# Computed redesign of a nanobody against a DUF4926 domain protein

Target, a DUF4926 domain-containing protein from Candidatus Pacearchaeota: MNTKYKRHQKVKLLQAPDPEDVEYHTENLANEEAAQTTPIEAGMLGEINVILQNGTYHVKILDDKGQELAYAPFDEDSLEAAD

Starting binder, a nanobody: QVQLQESGGGLVQAGGSLRLSCAASGTTLSRYIFGWYRQAPGKERELVAGIVGKHYTYYADSVKSRFTISRDNAKNTVYLQMNSLKPEDTAVYYCAAYDLGDPDVPYWGQGTQVTVSS

Predicted complex (target, then binder):
């Protein structure tokens, strides 16, 4: 499959994902409420995590400090390259 | 350690249905991408269906509308409902799980045989 983005490539979100498809990166429930109330919005940065066989991208979404915040699926048209 | 155990395979007549289950152990969180793969004799392993998050699902074209992937987080189990089965669906079916933080090393189950007779 010829894909526009490659694993680990930096991307910017052009659209917010469906909130129900967002997986916040917390390992225990004690921190889940704080992290999982941060909305995932257009303009945030991410990194391609997995390229699904149908060409959809699973993206690691980053916070302001470059730390992983959440993961969500995005179509190619919902992303643009970031530097 | 994450371990995956498939069940629900067997022999079924064409047009029939089966429900596969993949029980996960070694984690209590929905921190994984799950997928079902299959491998028929003489063919390469291929993706059948995957699920990301709660509701984002995707399917191979050959099974679209006939197969449904789902997850039950309370039971830590992923399902594959297979309807309108065809002989070409005959394969060993594998459950796979990818850690969200490190997807390079997926976990695989042992596989369950599905055989569809004409």
């Amino acid at each position: 499959m010829n894909t526009k983005y490659k694993r680990h490539q930096k991307v910017k979100l052009l659209q917010a994902p469906d909130p129900e498809d967002v997986e916040y990166h917390t390992e225990n429930l004690a921190n889940e409420e704080a992290a999982q109330t941060t909305p995932i919005e257009a303009g945030m940065l991410g990194e391609i995590n997995v390229i699904l066989q149908n060409g959809t991208y699973h993206v690691k979404i980053l916070d302001d400090k470059g730390q992983e915040l959440a993961y969500a699926p995005f179509d190619e048209d919902s992303l643009e390259a970031a530097d | 350690q994450v371990q995956l155990q498939e069940s629900g395979g067997g022999l079924v007549q064409a047009g029939g249905s089966l429900r596969l289950s993949c029980a996960a152990s070694g984690t209590t969180l929905s921190r994984y991408i799950f997928g079902w793969y299959r491998q028929a004799p003489g063919k390469e392993r291929e993706l059948v269906a995957g699920i990301v998050g709660k509701h984002y699902t995707y399917y191979a074209d050959s099974v679209k509308s006939r197969f449904t992937i789902s997850r039950d987080n309370a039971k830590n189990t992923v399902y594959l409902q297979m309807n309108s089965l065809k002989p070409e669906d005959t394969a060993v079916y594998y459950c796979a799980a990818y850690d969200l933080g490190d997807p390079d090393v997926p976990y695989w189950g042992q596989g369950t045989q599905v055989t569809v007779s004409s």

Both chains are numbered sequentially, so binder positions do not follow an antibody numbering scheme. Every structure and every outcome here is computed, not measured in the laboratory, and whether any of these designs really binds is unknown.

In the starting model, the nanobody covers an acidic helix and a neighbouring group of strands on the target. In CDR1, binder R31 forms a salt bridge with target E27, and I33 rests against V50 and H58. In CDR2, V52 sits on L52 and P73, H55 hydrogen-bonds to E20, and Y56 reaches D21, T56 and P73. Framework residue L47 lies against Q53. In CDR3, L100 covers H58 and Y71, P103 meets V50, and D104 forms a salt bridge with R7. Each round below makes one or two changes to the running best, which at first is this starting design.

## 1. Y58W

Round 1 makes the change Y58W in CDR2. Predicted affinity is essentially unchanged, so the running best stays as it is. Y58 lies against target L52 and N54; W58 keeps both contacts and adds a hydrogen bond to Q53. Nearby, binder Y56 loses its contacts with D21, which may offset that gain.

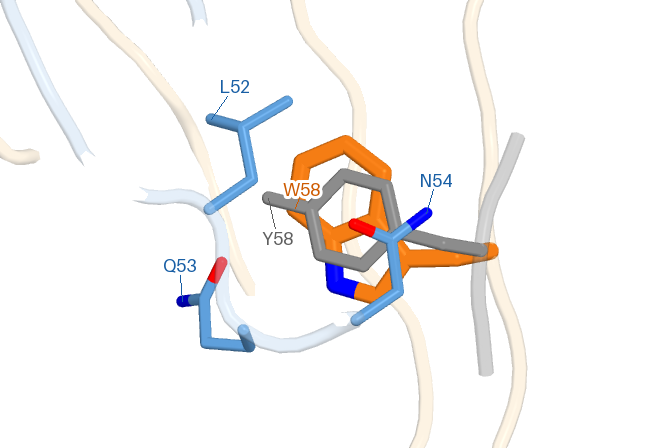
Close-up of Y58W, with the old side chain in gray, the new one in orange and target residues L52, Q53 and N54 in blue. Each close-up shows one of several predicted models, with close polar atoms joined by dashes; a bond that most other predictions lack is treated as absent in the text.

## 2. I33T

The change is I33T, in CDR1. By the model, the variant is about as likely to bind as before, and I33 is kept. The isoleucine sits against target V50 and H58, whereas T33 only grazes H58. Threonine is smaller and more polar, so less contact is unsurprising, but the contacts do not explain why the prediction holds level.

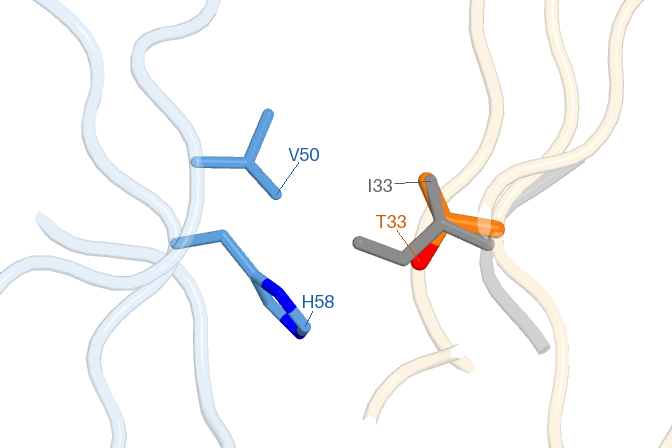
Close-up of I33T beside target residues V50 and H58.

## 3. H55D

H55D alters the CDR2 tip, next to the target's acidic helix. The change is predicted to weaken binding and is not carried forward. H55 hydrogen-bonds to E20 and lies against it, while its backbone bonds to D21. The model does not settle on a reliable placement for D55. A likely reason is charge: aspartate brings a negative group towards two acidic residues.

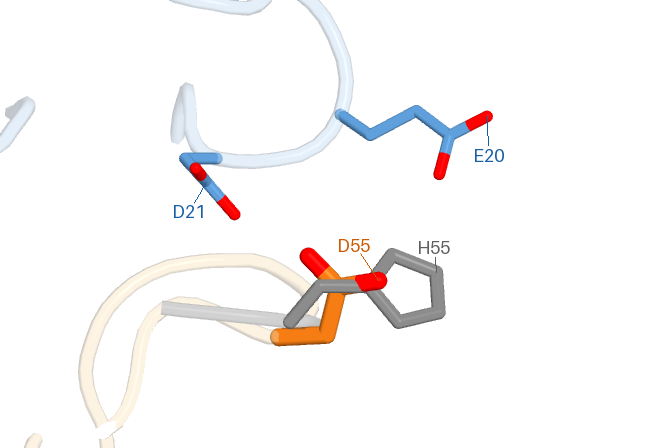
Close-up of H55D, laid onto the earlier design's pose, with target residues E20 and D21.

## 4. K54N

Round 4 tests K54N, one position earlier in CDR2. The modelled interaction is neither clearly stronger nor weaker, and K54 remains. The lysine meets E20 through a bond between the two backbones. N54 instead uses its side chain to bond to the backbone of E20, and its own backbone bonds to D21. One polar arrangement probably stands in for the other.

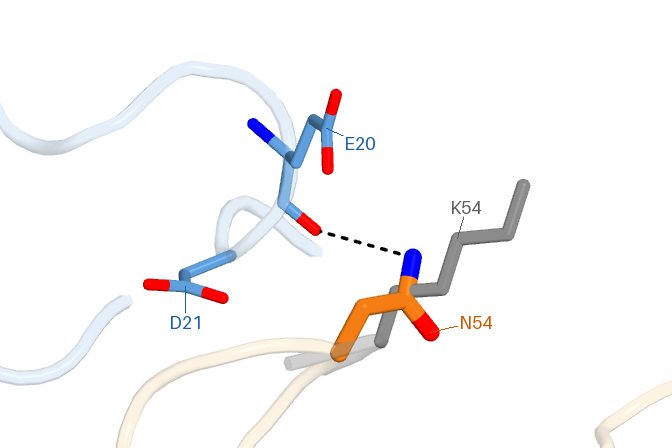
Close-up of K54N with target residues E20 and D21.

## 5. G101A

In CDR3, G101A adds a single methyl group. Predicted affinity stays about level, so the glycine is retained. G101 has no steady target contact, and A101 merely brushes Y71. Elsewhere, binder V52 exchanges P73 for H58, and H55 loses its hydrogen bond and packing to E20. The methyl group is probably too small to add much by itself.

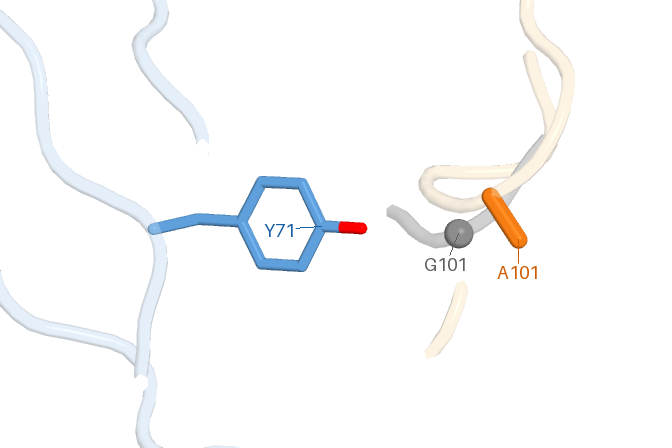
Close-up of G101A with target residue Y71.

## 6. D104N

D104N removes a negative charge from CDR3. The model gives it no clear gain or loss, and the running best keeps D104. The aspartate's salt bridge with target R7 disappears, leaving N104 in slight contact with that arginine. Binder P103 now rests against R7, which may partly compensate.

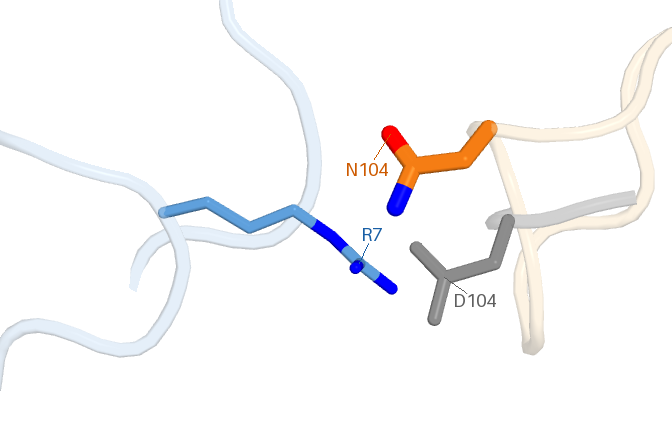
Close-up of D104N with target residue R7.

## 7. L100I

The change L100I swaps one greasy CDR3 side chain for another of the same size but different branching. The variant is more likely to bind, by the model, and becomes the running best. L100 lies on target H58 and Y71; I100 covers both and also reaches H25, while its backbone keeps the hydrogen bond to N49. The isoleucine's shape may suit this patch better, although some CDR2 contacts are lost, including the backbone bonds from H55 and Y56 to D21.

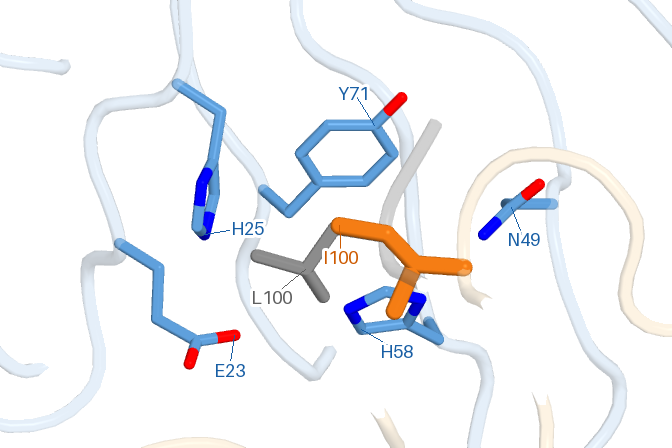
Close-up of L100I with target residues E23, H25, N49, H58 and Y71.

## 8. Y32H

With I100 in place, round 8 makes the change Y32H in CDR1. There is no meaningful predicted gain or loss, and Y32 stays. Neither the tyrosine nor the histidine makes a steady contact with the target, which probably explains the small effect.

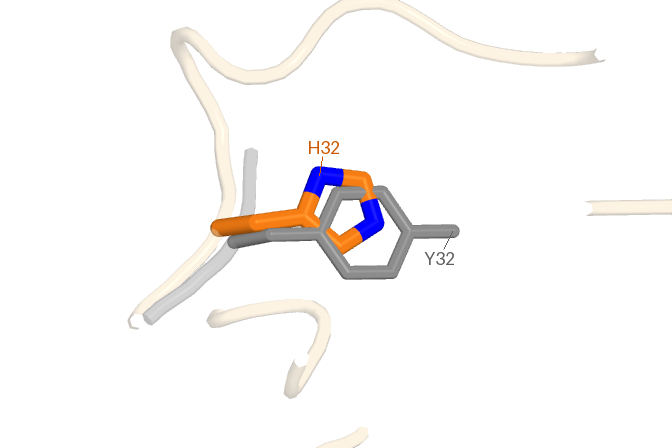
Close-up of Y32H, where no target residue is close enough to be drawn.

## 9. K54R

K54R returns to CDR2 and preserves the positive charge. Predicted affinity hardly moves, so the lysine is kept. In the current model K54 only skims target E23, and R54 does the same. Similar charge and similar contact plausibly give a similar result; the one addition is binder V52 resting against H58.

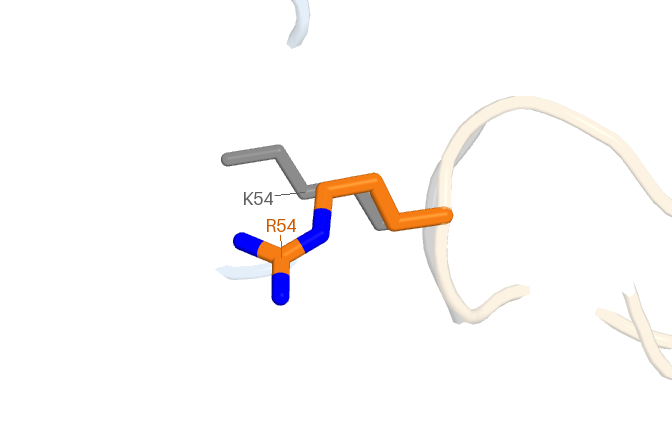
Close-up of K54R, where no target residue is close enough to be drawn.

## 10. S30N/Y56V

Two changes arrive together: S30N in CDR1 and Y56V in CDR2. The pair is predicted to weaken binding, and neither change is carried forward. S30 grazes target E23 and H25, while N30 keeps only the slight touch on E23. V56 still rests against D21 and P73, as Y56 does, but valine is smaller and has no aromatic ring. That may matter, though this round cannot separate the two changes.

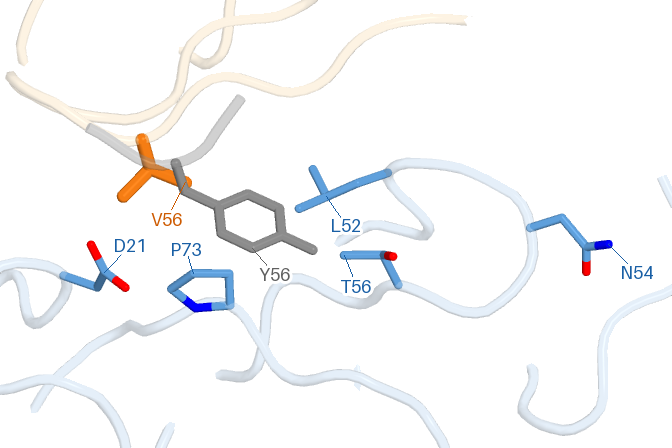
Close-up of Y56V with target residues D21, L52, N54, T56 and P73.

## 11. Y56S

Here Y56S is made alone. The modelled interaction gets much weaker, and the tyrosine stays. Y56 rests against target D21 and P73, but S56 has no dependable modelled position. Serine is small and polar, so it probably cannot replace the broad surface of the tyrosine ring.

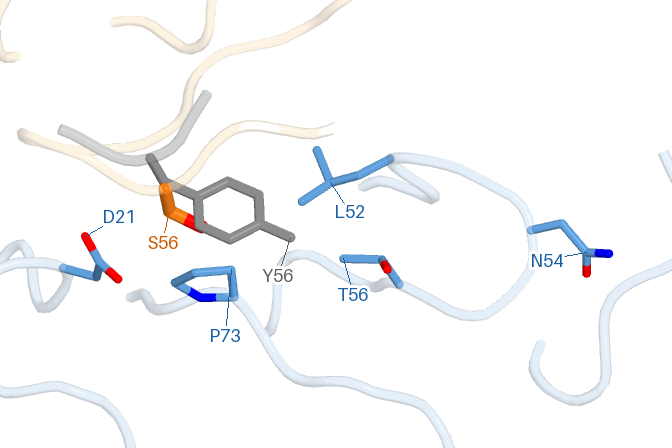
Close-up of Y56S with target residues D21, L52, N54, T56 and P73.

## 12. R31L/H55Y

This round combines R31L in CDR1 with H55Y in CDR2. Together they make the design far less likely to bind, by the model, and both are dropped. R31 lightly touches target H25 and E27, and H55 lightly touches E20 and D21; neither replacement is placed with confidence. Losing a positive charge near acidic E27 may contribute, but the separate effects of the two changes remain unknown.

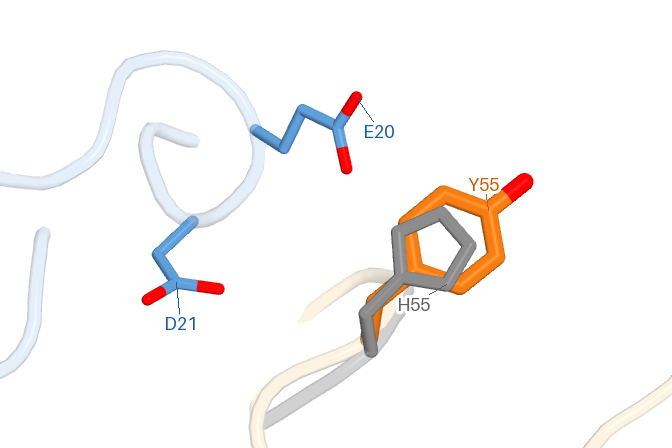
Close-up of H55Y with target residues E20 and D21.

## 13. I33S/P103A

I33S in CDR1 and P103A in CDR3 are made together. A predicted loss follows, and the running best keeps I33 and P103. Both original side chains lie against target V50, and I33 also covers H58. Neither S33 nor A103 has a trustworthy modelled contact. Both replacements are smaller, so lost nonpolar surface is a plausible cause, with the share of each unresolved.

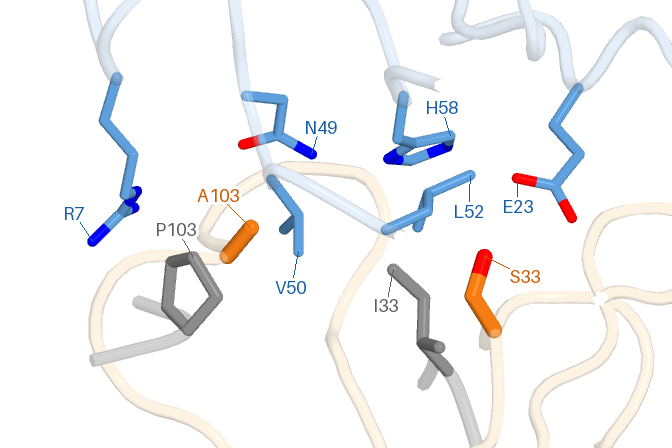
Close-up of I33S and P103A with target residues R7, E23, N49, V50, L52 and H58.

## 14. S30Y

S30Y places a large aromatic side chain in CDR1. Predicted binding is about the same, and S30 is retained. The serine has only slight contact with target E23 and H25, and Y30 finds no steady contact at all. Size alone, it seems, does not secure a partner here.

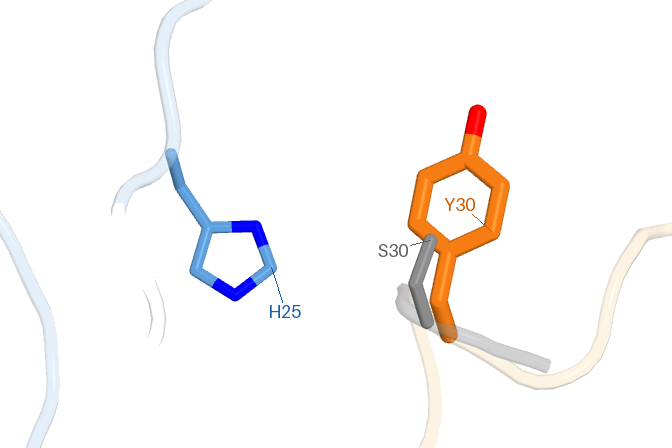
Close-up of S30Y with target residue H25.

## 15. Y56N

Y56N puts a polar amide in place of the CDR2 tyrosine. The change is predicted to weaken binding severely, and Y56 is kept. Its contacts with target D21 and P73 have no reliable counterpart for N56. As with serine, the likely problem is the loss of a large aromatic surface, which asparagine's polarity does not replace.

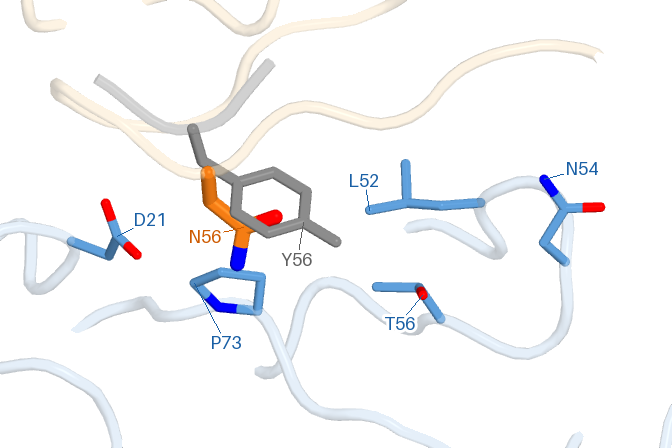
Close-up of Y56N with target residues D21, L52, N54, T56 and P73.

## 16. Y98R

Y98R introduces a long, positively charged side chain in CDR3. The modelled interaction gets stronger, so R98 joins I100 in the running best. Y98 has no steady target contact, whereas R98 lies along V50, probably through the nonpolar part of its chain. Binder R31 also gains a hydrogen bond to T26, and I33 reaches L52. Other contacts are lost, including L47 against Q53, so the contacts explain the gain only in part.

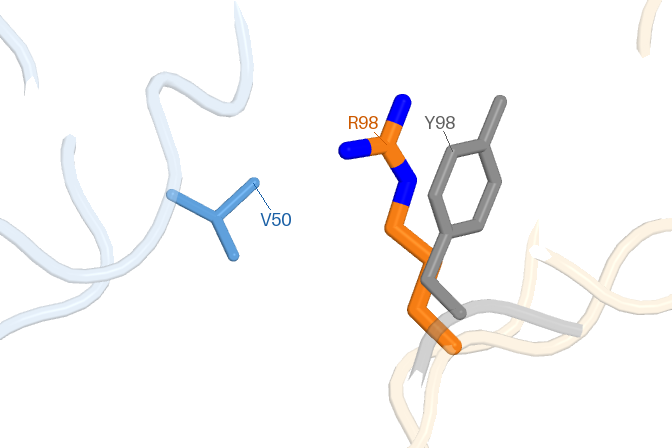
Close-up of Y98R with target residue V50.

## 17. S30R/G101Y

Round 17 joins S30R in CDR1 with G101Y in CDR3. Predicted affinity increases, and both changes enter the running best. S30 merely touches target E23, while R30 forms a salt bridge with E32, a natural pairing of opposite charges. G101 only grazes Y71; Y101 rests against both H25 and Y71. Either new contact could help, but the pair is tested only together, so the credit stays shared.

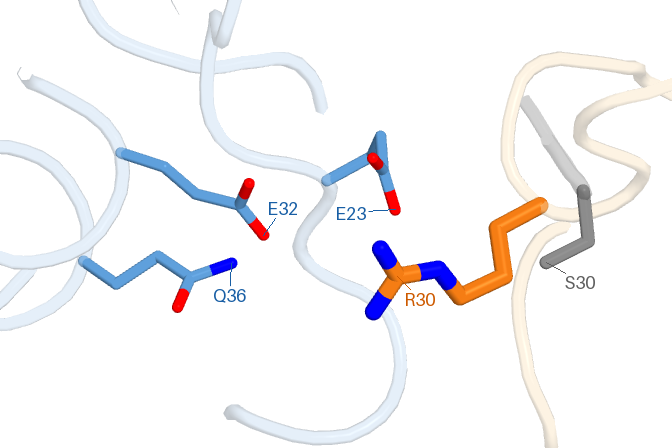
Close-up of S30R with target residues E23, E32 and Q36.

## The final design

The best design overall is the result of round 17. It carries S30R, Y98R, L100I and G101Y, and is predicted to bind far better than the starting nanobody.

Final binder: QVQLQESGGGLVQAGGSLRLSCAASGTTLRRYIFGWYRQAPGKERELVAGIVGKHYTYYADSVKSRFTISRDNAKNTVYLQMNSLKPEDTAVYYCAARDIYDPDVPYWGQGTQVTVSS

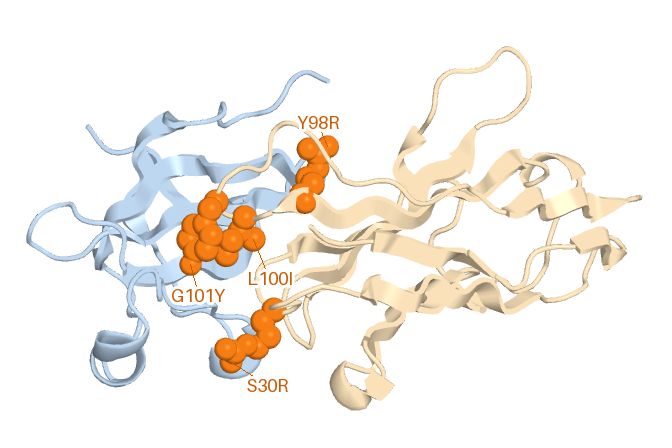
The whole final complex, with the target in pale blue, the binder in pale orange and the side chains that differ from the start as orange spheres.

## What this target wants from a binder

The predictions favor a binder that joins a nonpolar, aromatic centre to polar and charged contacts at the edges. Position 56 carries the clearest demand: keep tyrosine. Serine and asparagine are each predicted to be far worse, and valine also does worse, though alongside S30N. In the final model Y56 rests against target T56, P73 and F74 and hydrogen-bonds to D75.

Near E20 and D21, histidine at 55 is the favored choice. Aspartate should be avoided beside those acids; tyrosine fails only in company with R31L, so its own effect is uncertain. Position 54 is more forgiving, with lysine, arginine and asparagine predicted to be about equal.

In CDR3, isoleucine at 100 is preferred to leucine against H58 and Y71, and arginine at 98 to tyrosine. Arginine at 30 and tyrosine at 101 are favored as a pair, matching acidic E32 and the H25 and Y71 surface. Tyrosine at 30 or alanine at 101, each tried alone, brings no clear benefit.

Around V50, I33 and P103 supply nonpolar contact. Shrinking both together is unfavorable, yet threonine at 33 alone is tolerated, so neither position is proven essential. The salt bridge from D104 to R7 persists in the final model, but asparagine's level result in the starting design suggests that its charge is not a strict requirement. Tryptophan at 58 and histidine at 32 likewise make little predicted difference.